**Sequential mutations in a nanobody modelled against an Asp23/Gls24 family stress response protein**

The target was an Asp23/Gls24 family envelope stress response protein, and the binder was a nanobody. No binding was measured: every structure and every effect described here was computed by a structure prediction model. Residues are numbered sequentially along each chain, not by an antibody scheme.

Target sequence: MSAKVTNQYGNIEIDNQVIAQVVYRAAMESYGLVGLAYKSKGIVELLKGENATKGVRVEEVEEDAIAIELYVIIQYGTNISTVANNIIDRVKYVVEKMTGVRVTRIDINVQGIRVK

Starting design: QVQLVESGGGSVQAGGSLRLSCVASGDTSDIAILGWFRQAPGKEREGVAALLPLVDLAYYADSVKGRFTVSLDNAKNTVYLQMNSLKPEDTALYYCAAVSFYRGGGGYRDRRIYWGQGTQVTVSA

Predicted complex (target, then binder):
């Protein structure tokens, strides 16, 4: 999946790995999000660094449209619904602004709650 | 409407450094991507570096990784390209570019690329 910008002087392409990185960076701006998660063999792991985009799944719905799945760990003591909605709003805004691709759906999958 | 003005080009010997500047003015609030492109005589224009300022991500062509650095001064609306360890093959006309996804009443389909006039970089052996 890649986003393209084309005009009379050429085009610019944004590939799937860039989109996933944009999603991650935008999500991490939301208060109450501890980080993205990866589940393997029944164990949930908080992702860091270059592995962080493993918690982002980008699905091409149409040529200019994507759906996003995020796997997250939320901070204890926050309202989970409010945190999730803030993540959705911020990710949709940033991804559409930075890539020009329409985001049709964002699913937030809470994998865990971090105490302290 | 966005206007881009490059400066900082010139002649240097191989191994030298130059810093290019690109000042953006006008309606800059919807700029999504700021980048540097170059075009050598008889070749197609190629991407050199790109910055996604809203998420602070930078990307580079393989031929310049480790030698060039793109950065942004938000207060001055100025994008820089620091070019170190310059080689004769870096000789080209360097262009600043800005990509905007206009979101007026027509939605996200109004995509625009703005280009500067270019600044020449010449690297002698």
């Amino acid at each position: 999946m890649s986003a393209k910008v084309t005009n009379q002087y050429g085009n610019i392409e944004i590939d799937n790995q860039v989109i996933a990185q944009v999603v991650y960076r935008a999500a991490m701006e939301s208060y109450g999000l501890v980080g993205l998660a990866y589940k393997s063999k029944g164990i949930v792991e908080l992702l860091k660094g270059e592995n962080a985009t493993k918690g982002v799944r980008v699905e091409e719905v149409e040529e200019d449209a994507i759906a996003i799945e995020l796997y997250v760990i939320i901070q204890y003591g926050t309202n989970i619904s409010t945190v999730a909605n803030n993540i959705i709003d911020r990710v949709k805004y940033v991804v559409e602004k930075m890539t020009g691709v329409r985001v049709t759906r964002i699913d937030i999958n809470v994998q865990g709650i971090r105490v302290k | 409407q966005v206007q881009l003005v490059e400066s900082g080009g010139g002649s240097v010997q191989a191994g030298g450094s130059l810093r290019l500047s690109c000042v953006a003015s006008g309606d800059t609030s919807d700029i999504a991507i700021l980048g540097w492109f170059r075009q050598a005589p008889g070749k197609e224009r190629e991407g050199v570096a790109a910055l996604l300022p809203l998420v602070d991500l930078a990307y580079y062509a393989d031929s310049v990784k480790g030698r060039f650095t793109v950065s942004l001064d938000n207060a001055k609306n100025t994008v820089y390209l620091q070019m170190n360890s310059l080689k004769p093959e870096d000789t080209a006309l360097y262009y600043c570019a800005a990509v905007s996804f206009y979101r007026g009443g027509g939605g996200y389909r109004d995509r625009r690329i703005y280009w500067g006039q270019g600044t020449q970089v010449t690297v002698s052996a």

In the starting model, CDR2 lay against the target's helices, with Leu57 and Val55 on target Val22 and Arg25, and Leu54 on target Val94, Lys97 and Met98. CDR1 sat near target Ile14, Lys97 and Met98. CDR3 spanned the target's N-terminal segment, around Val5 and Ile12, and the stretch from Glu96 to Gly100. Each mutant below was compared with the running best, which at first was this design.

1. Following Leu52Phe/Phe101Thr, the complex with the target was predicted to be about equally stable, and the starting design was kept. In CDR2, Leu52 had touched target Met98, and Phe52 also reached target Val18. In CDR3, Phe101 had packed on target Val5, Lys97, Met98, Thr99 and Gly100, whereas Thr101 touched only Lys97, with a side-chain hydrogen bond to its backbone. Apolar contact gained at 52 may have offset that lost at 101.

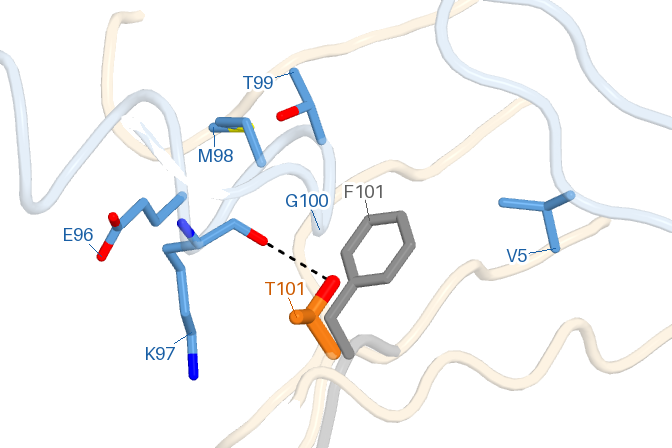
Close-up of Phe101Thr, with the old side chain in gray, the new one in orange, and target residues including Val5, Lys97 and Met98 in blue. Throughout, dashed lines are the polar contacts of just the one model drawn; the text follows the consensus of the predictions, so the two can differ.

2. Our model estimated that Ile33Leu/Leu54Asn sharply diminished binding, so the running best stood. Ile33, in CDR1, had packed on target Ile14, and Leu54, in CDR2, on target Val94, Lys97 and Met98. The mutant's placement was too uncertain for its new contacts to be read. Polar Asn54 was probably a poor match for this largely apolar patch, but the pair does not show which mutation did the harm.

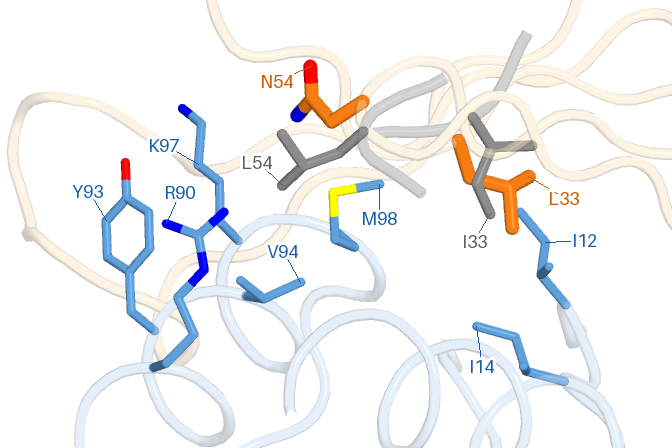
Close-up of Ile33Leu and Leu54Asn, with target Ile14, Val94, Lys97 and Met98 among the residues drawn.

3. Predicted engagement of the target by the Val55Leu mutant waned, and the running best was retained. Val55, in CDR2, had packed on target Val22 and Arg25, and its backbone had hydrogen-bonded to Arg25. Leu55 could not be placed reliably. The longer side chain may have been too large for this site, though no trustworthy contacts exist to confirm it.

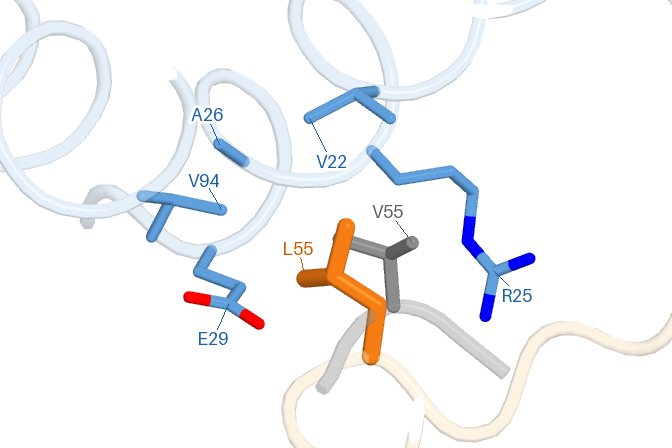
Close-up of Val55Leu, with target Val22, Arg25, Ala26, Glu29 and Val94.

4. When introduced into this binder, Leu52Phe/Ile113Asp was predicted to improve binding to the target, and the double mutant became the running best. Leu52 had touched only target Met98, while Phe52 packed on Val18, Val22 and Met98. In CDR3, Ile113 had packed on target Val5, Asn7 and Ile12, but Asp113 made no steady contact. The binder also shifted, bringing Ile33 onto target Ile12 and Phe37 onto target Gly10 and Asn11. The larger aromatic side chain at 52 is a plausible contributor, but its share was not isolated.

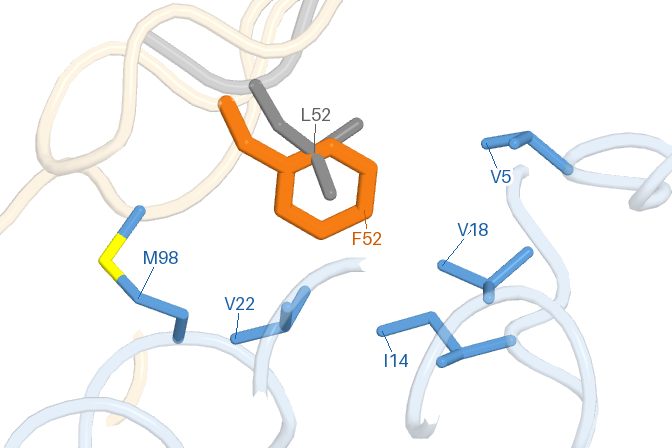
Close-up of Leu52Phe, with target Val5, Ile14, Val18, Val22 and Met98.

5. Taken alone, the Arg109Tyr mutant may well bind the target more tightly than the running best, according to the model, and it was carried forward. In CDR3, Arg109 had formed a salt bridge with target Asp64 but lay close to the like charge of target Arg102. Tyr109 instead hydrogen-bonded to target Glu96 and packed on Glu96 and Gly100. Relief from the repulsion, together with the new aromatic contact, probably outweighed the lost salt bridge.

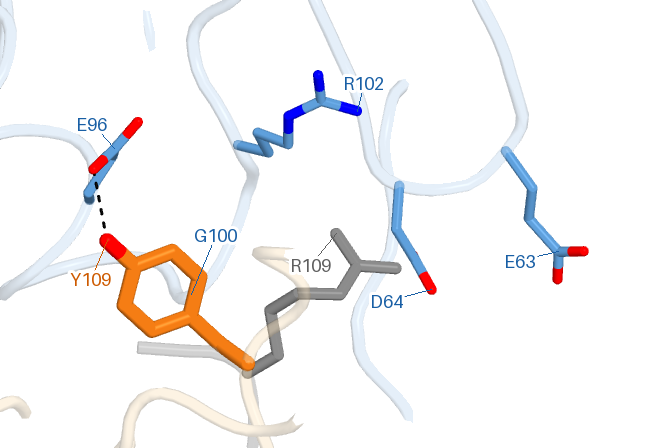
Close-up of Arg109Tyr, with target Glu63, Asp64, Glu96, Gly100 and Arg102.

6. For the Leu57Phe mutant, we would expect binding to be far weaker than the running best's, which was therefore kept. Both Leu57 and Phe57, in CDR2, packed on target Gln21 and Arg25. The losses came elsewhere: Ile33 left target Ile12, Phe37 left target Asn11, and the backbone of Val55 lost its hydrogen bond to target Arg25. The bulkier ring may have disturbed how the surrounding binder settled in this background.

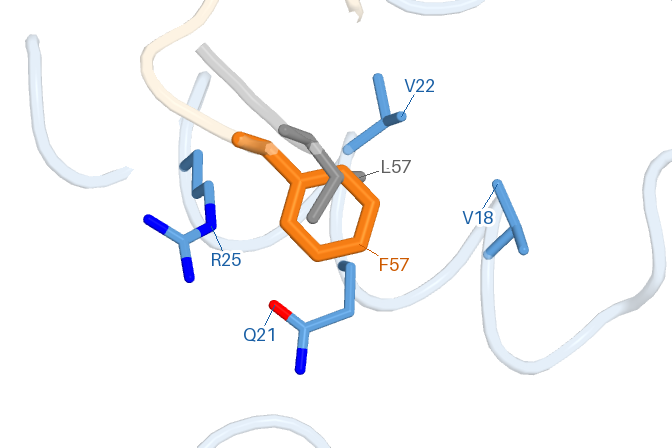
Close-up of Leu57Phe, with target Val18, Gln21, Val22 and Arg25.

7. Following Tyr59Phe/Phe101Ile, the complex with the target was predicted to be less stable, and the running best did not change. In CDR2, Tyr59 had packed on target Val18, and Phe59 added Gln21. In CDR3, Phe101 had packed on target Ile14, Met98, Thr99 and Gly100, while Ile101 packed on Lys97, Thr99 and Gly100. Ile33 and Phe37 again lost target Ile12 and Asn11, respectively. These mixed changes do not single out a cause.

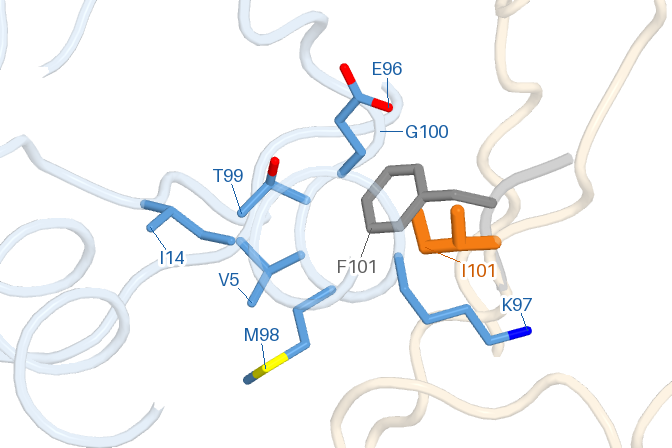
Close-up of Phe101Ile, with target Val5, Ile14, Lys97, Met98 and Gly100 among the residues drawn.

8. Our model estimated that Phe101Thr/Gly105Ser boosted binding, and this mutant became the running best. Thr101 gave up the apolar contacts of Phe101 but hydrogen-bonded to target Lys97 through its backbone, and to the backbone of Lys97 through its side chain. Position 105, also in CDR3, had no steady target contact before or after. The pose shifted, moving Ile33 from target Ile12 to Met98 and bringing Val55 onto target Ala26 and Val94. The small polar side chain at 101 may suit the exposed backbone there, although the two mutations were not separated.

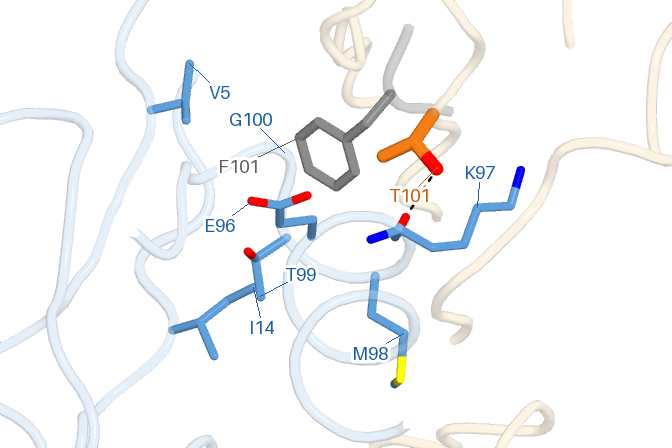
Close-up of Phe101Thr, with target Glu96, Lys97, Met98 and Thr99 among the residues drawn.

9. Predicted engagement of the target by the Ala32Asp/Phe52Leu mutant waned sharply, leaving the running best in place. In CDR1, Ala32 had touched target Met98, whereas Asp32 formed a salt bridge with target Lys97. Leu52 kept Met98 but lost target Val18 and Val22. In CDR3, the side chains of Arg111 and Asp113 also lost hydrogen bonds to the backbone of target Ile12. The new salt bridge probably did not repay these combined losses.

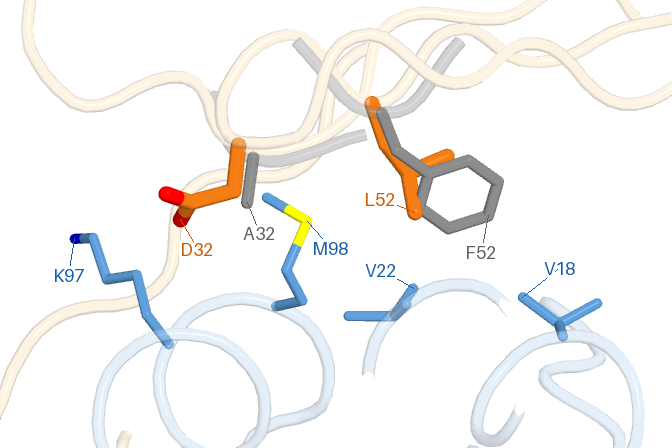
Close-up of Ala32Asp and Phe52Leu, with target Val18, Val22, Lys97 and Met98.

10. When introduced into this binder, Tyr59Phe/Tyr108Trp was predicted to impair binding to the target severely, and it was not carried forward. Position 59 packed on target Val18 and Gln21 before and after. Position 108, in CDR3, likewise stayed on target Arg102. The contacts therefore do not explain the drop. Both mutations remove a tyrosine hydroxyl, which may matter, but that remains a guess.

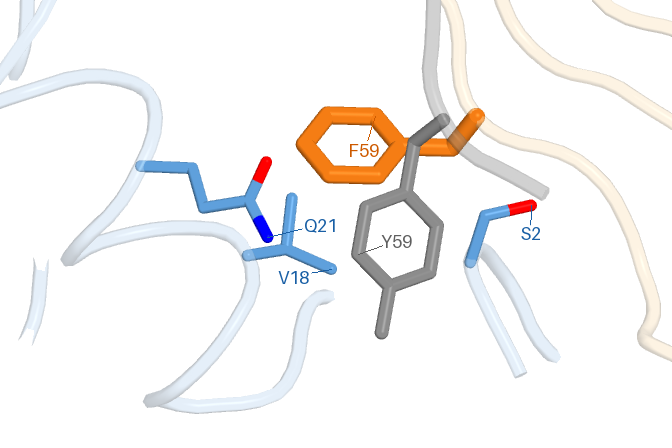
Close-up of Tyr59Phe, with target Ser2, Val18 and Gln21.

11. Taken alone, the Ala32Val mutant may well bind the target about as tightly as the running best, by the model's estimate, and the running best was left as it was. Ala32 had packed on target Met98, and Val32 added the neighboring Lys97. The extra apolar surface was probably too small to shift the prediction.

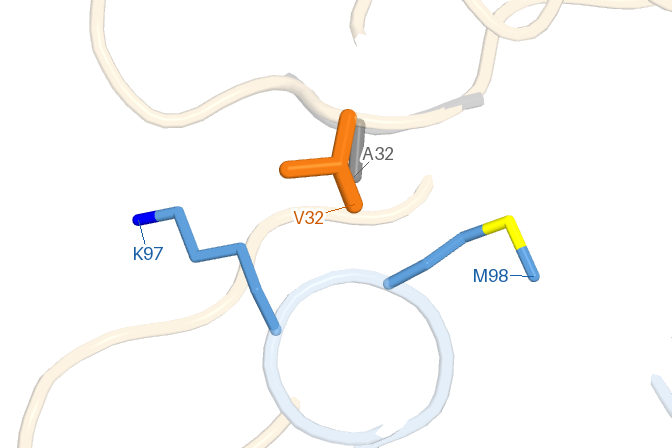
Close-up of Ala32Val, with target Lys97 and Met98.

12. For the Leu57Ile mutant, we would expect binding to be weaker than the running best's, so Leu57 was kept. Ile57 held the existing contacts with target Gln21 and Val22 and added Arg25, while Asp113 gained target Asn11. Contacts alone would not have suggested a loss. The different branching of isoleucine may fit this site less well.

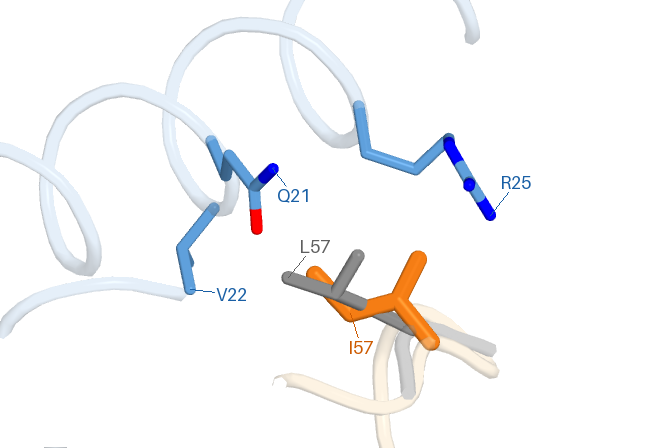
Close-up of Leu57Ile, with target Gln21, Val22 and Arg25.

13. Following Ala32Leu/Asp113Asn, the complex with the target was predicted to be far less stable, and the running best stood. Leu32 exchanged target Met98 for Lys97. The side chain of Asp113 had hydrogen-bonded to the backbone of target Ile12. Asn113 still packed on Ile12, but its hydrogen bond now ran from its own backbone to target Asn7. Ile33 lost target Met98, Phe52 lost Val22 and Leu54 lost Lys97. This scattered loss of contact is consistent with the drop, but neither mutation can be blamed separately.

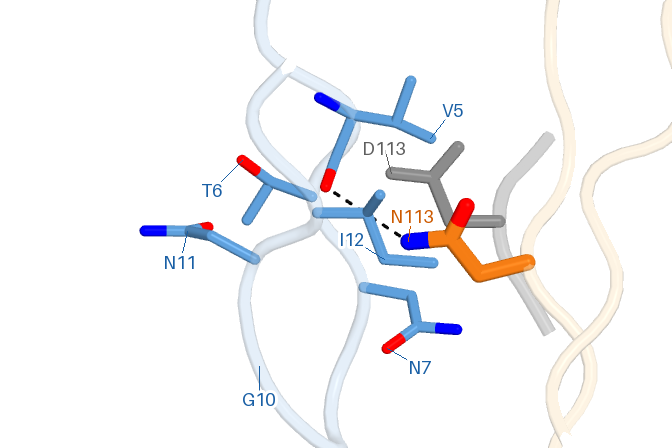
Close-up of Asp113Asn, with target Val5, Asn7, Asn11 and Ile12 among the residues drawn.

14. Our model estimated that Asp56Glu/Leu57Lys/Ala97Met sharply diminished binding, and the running best was retained. In CDR2, the backbone of Asp56 had hydrogen-bonded to target Arg25, and Leu57 had packed on Gln21 and Val22. Ala97, in CDR3, had made only slight contact with target Ile12. The mutant could not be positioned dependably. Placing positive Lys57 near target Arg25 was probably unfavorable, though three changes were made together.

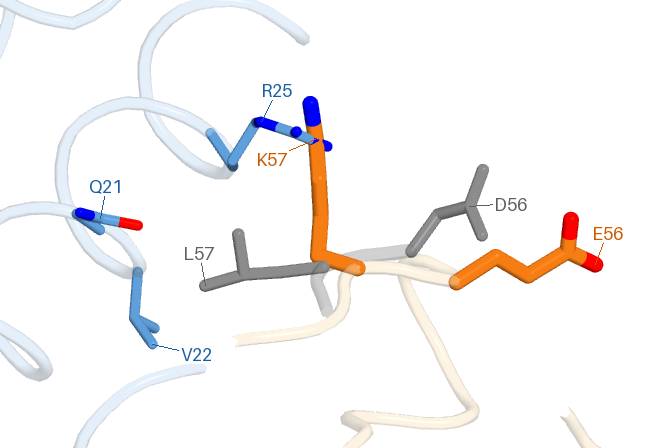
Close-up of Asp56Glu and Leu57Lys, with the variant laid onto the earlier design's pose and target Gln21, Val22 and Arg25 drawn.

15. Predicted engagement of the target by the Leu57Asp/Arg111Leu/Asp113Asn mutant waned severely, and the running best was unchanged. Leu57 had packed on target Gln21 and Val22. In CDR3, the Arg111 side chain had hydrogen-bonded to the backbones of target Ile12 and Thr99, and that of Asp113 to the backbone of Ile12. No dependable new pose emerged. Leu111 cannot form such side-chain hydrogen bonds, which may be part of the loss.

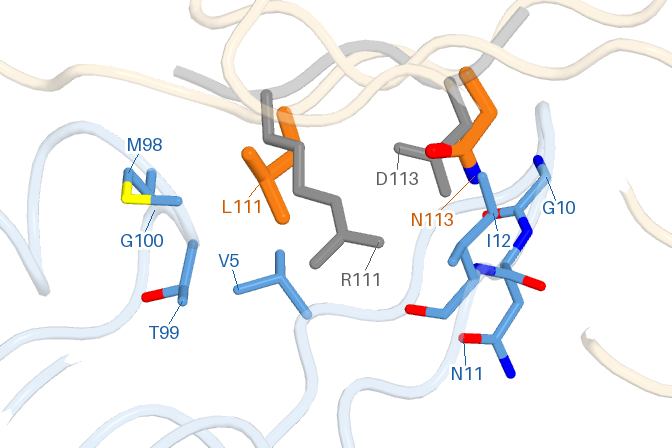
Close-up of Arg111Leu and Asp113Asn, with the variant laid onto the earlier design's pose and target Ile12, Thr99 and Gly100 among the residues drawn.

16. When introduced into this binder, Ala32Val/Pro53Leu/Leu57Phe was predicted to improve binding to the target, and the triple mutant became the running best. Val32 packed on target Lys97 and Met98. In CDR2, Leu53 only grazed Met98, where Pro53 had made no steady contact, and Phe57 packed on target Gln21, Val22 and Arg25. Phe37 and Phe52 now packed on target Met1, and Gly47 formed a backbone-to-backbone hydrogen bond with it. The added contact with Met1 may have helped. Phe57 had fared badly alone in an earlier background, so its value appears to depend on context.

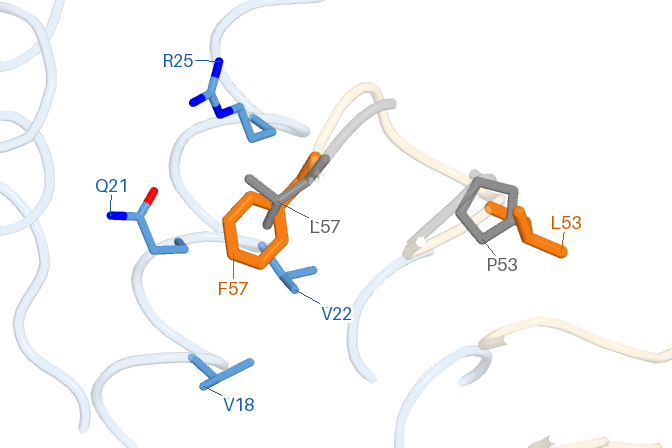
Close-up of Pro53Leu and Leu57Phe, with target Val18, Gln21, Val22 and Arg25.

17. Taken alone, the Phe57Thr mutant may well bind the target far less tightly than the running best, the model indicated, and Phe57 was kept. Thr57 retained target Arg25 but lost Gln21 and Val22. The contacts of Gly47 and Phe52 with target Met1 also disappeared, while Leu54 gained target Val94. A small, polar side chain probably covers too little of this surface.

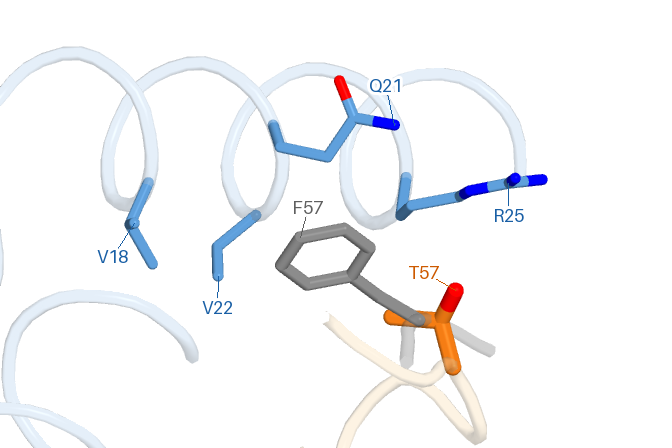
Close-up of Phe57Thr, with target Val18, Gln21, Val22 and Arg25.

The best design overall was the triple mutant of paragraph 16. Relative to the start it carried Ala32Val, Leu52Phe, Pro53Leu, Leu57Phe, Phe101Thr, Gly105Ser, Arg109Tyr and Ile113Asp, and it was predicted to bind far better.

Final design: QVQLVESGGGSVQAGGSLRLSCVASGDTSDIVILGWFRQAPGKEREGVAALFLLVDFAYYADSVKGRFTVSLDNAKNTVYLQMNSLKPEDTALYYCAAVSTYRGSGGYYDRRDYWGQGTQVTVSA

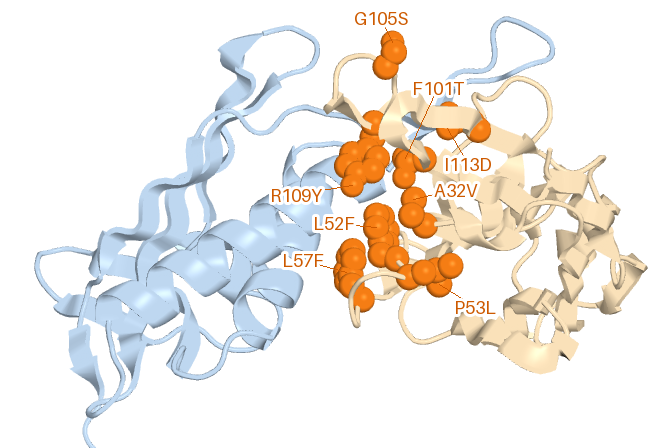
The whole final complex, with the target in pale blue, the binder in pale orange, and the side chains that differ from the start as orange spheres.

Across these mutants, the predictions favored an apolar CDR2 surface against the target's helices. Position 52 appeared to want phenylalanine, which reached target Val18, Val22 and Met98, although it was never tested alone. Position 57 needed a sizeable apolar side chain: threonine failed alone, lysine and aspartate failed in combinations, and the choice between leucine and phenylalanine depended on the background. Valine was preferred to leucine at 55. At 32, valine was tolerated, while aspartate and leucine appeared only in mutants that lost ground.

In CDR3, the predictions favored side chains that could meet the target's polar groups. Tyrosine at 109, beside target Glu96, had the clearest support because it was tested alone. Threonine at 101, arginine at 111 and aspartate at 113 all offered side-chain hydrogen bonds to the target's backbone, but the evidence for each came from combined mutations. Tyrosines 59 and 108 seemed best left alone, with the same caution. The changes to avoid were polar or charged groups at 57, positive charge near target Arg25 or Arg102, and any substitution judged only by the contacts it adds, since several mutants kept or gained contacts and were still predicted to bind less well.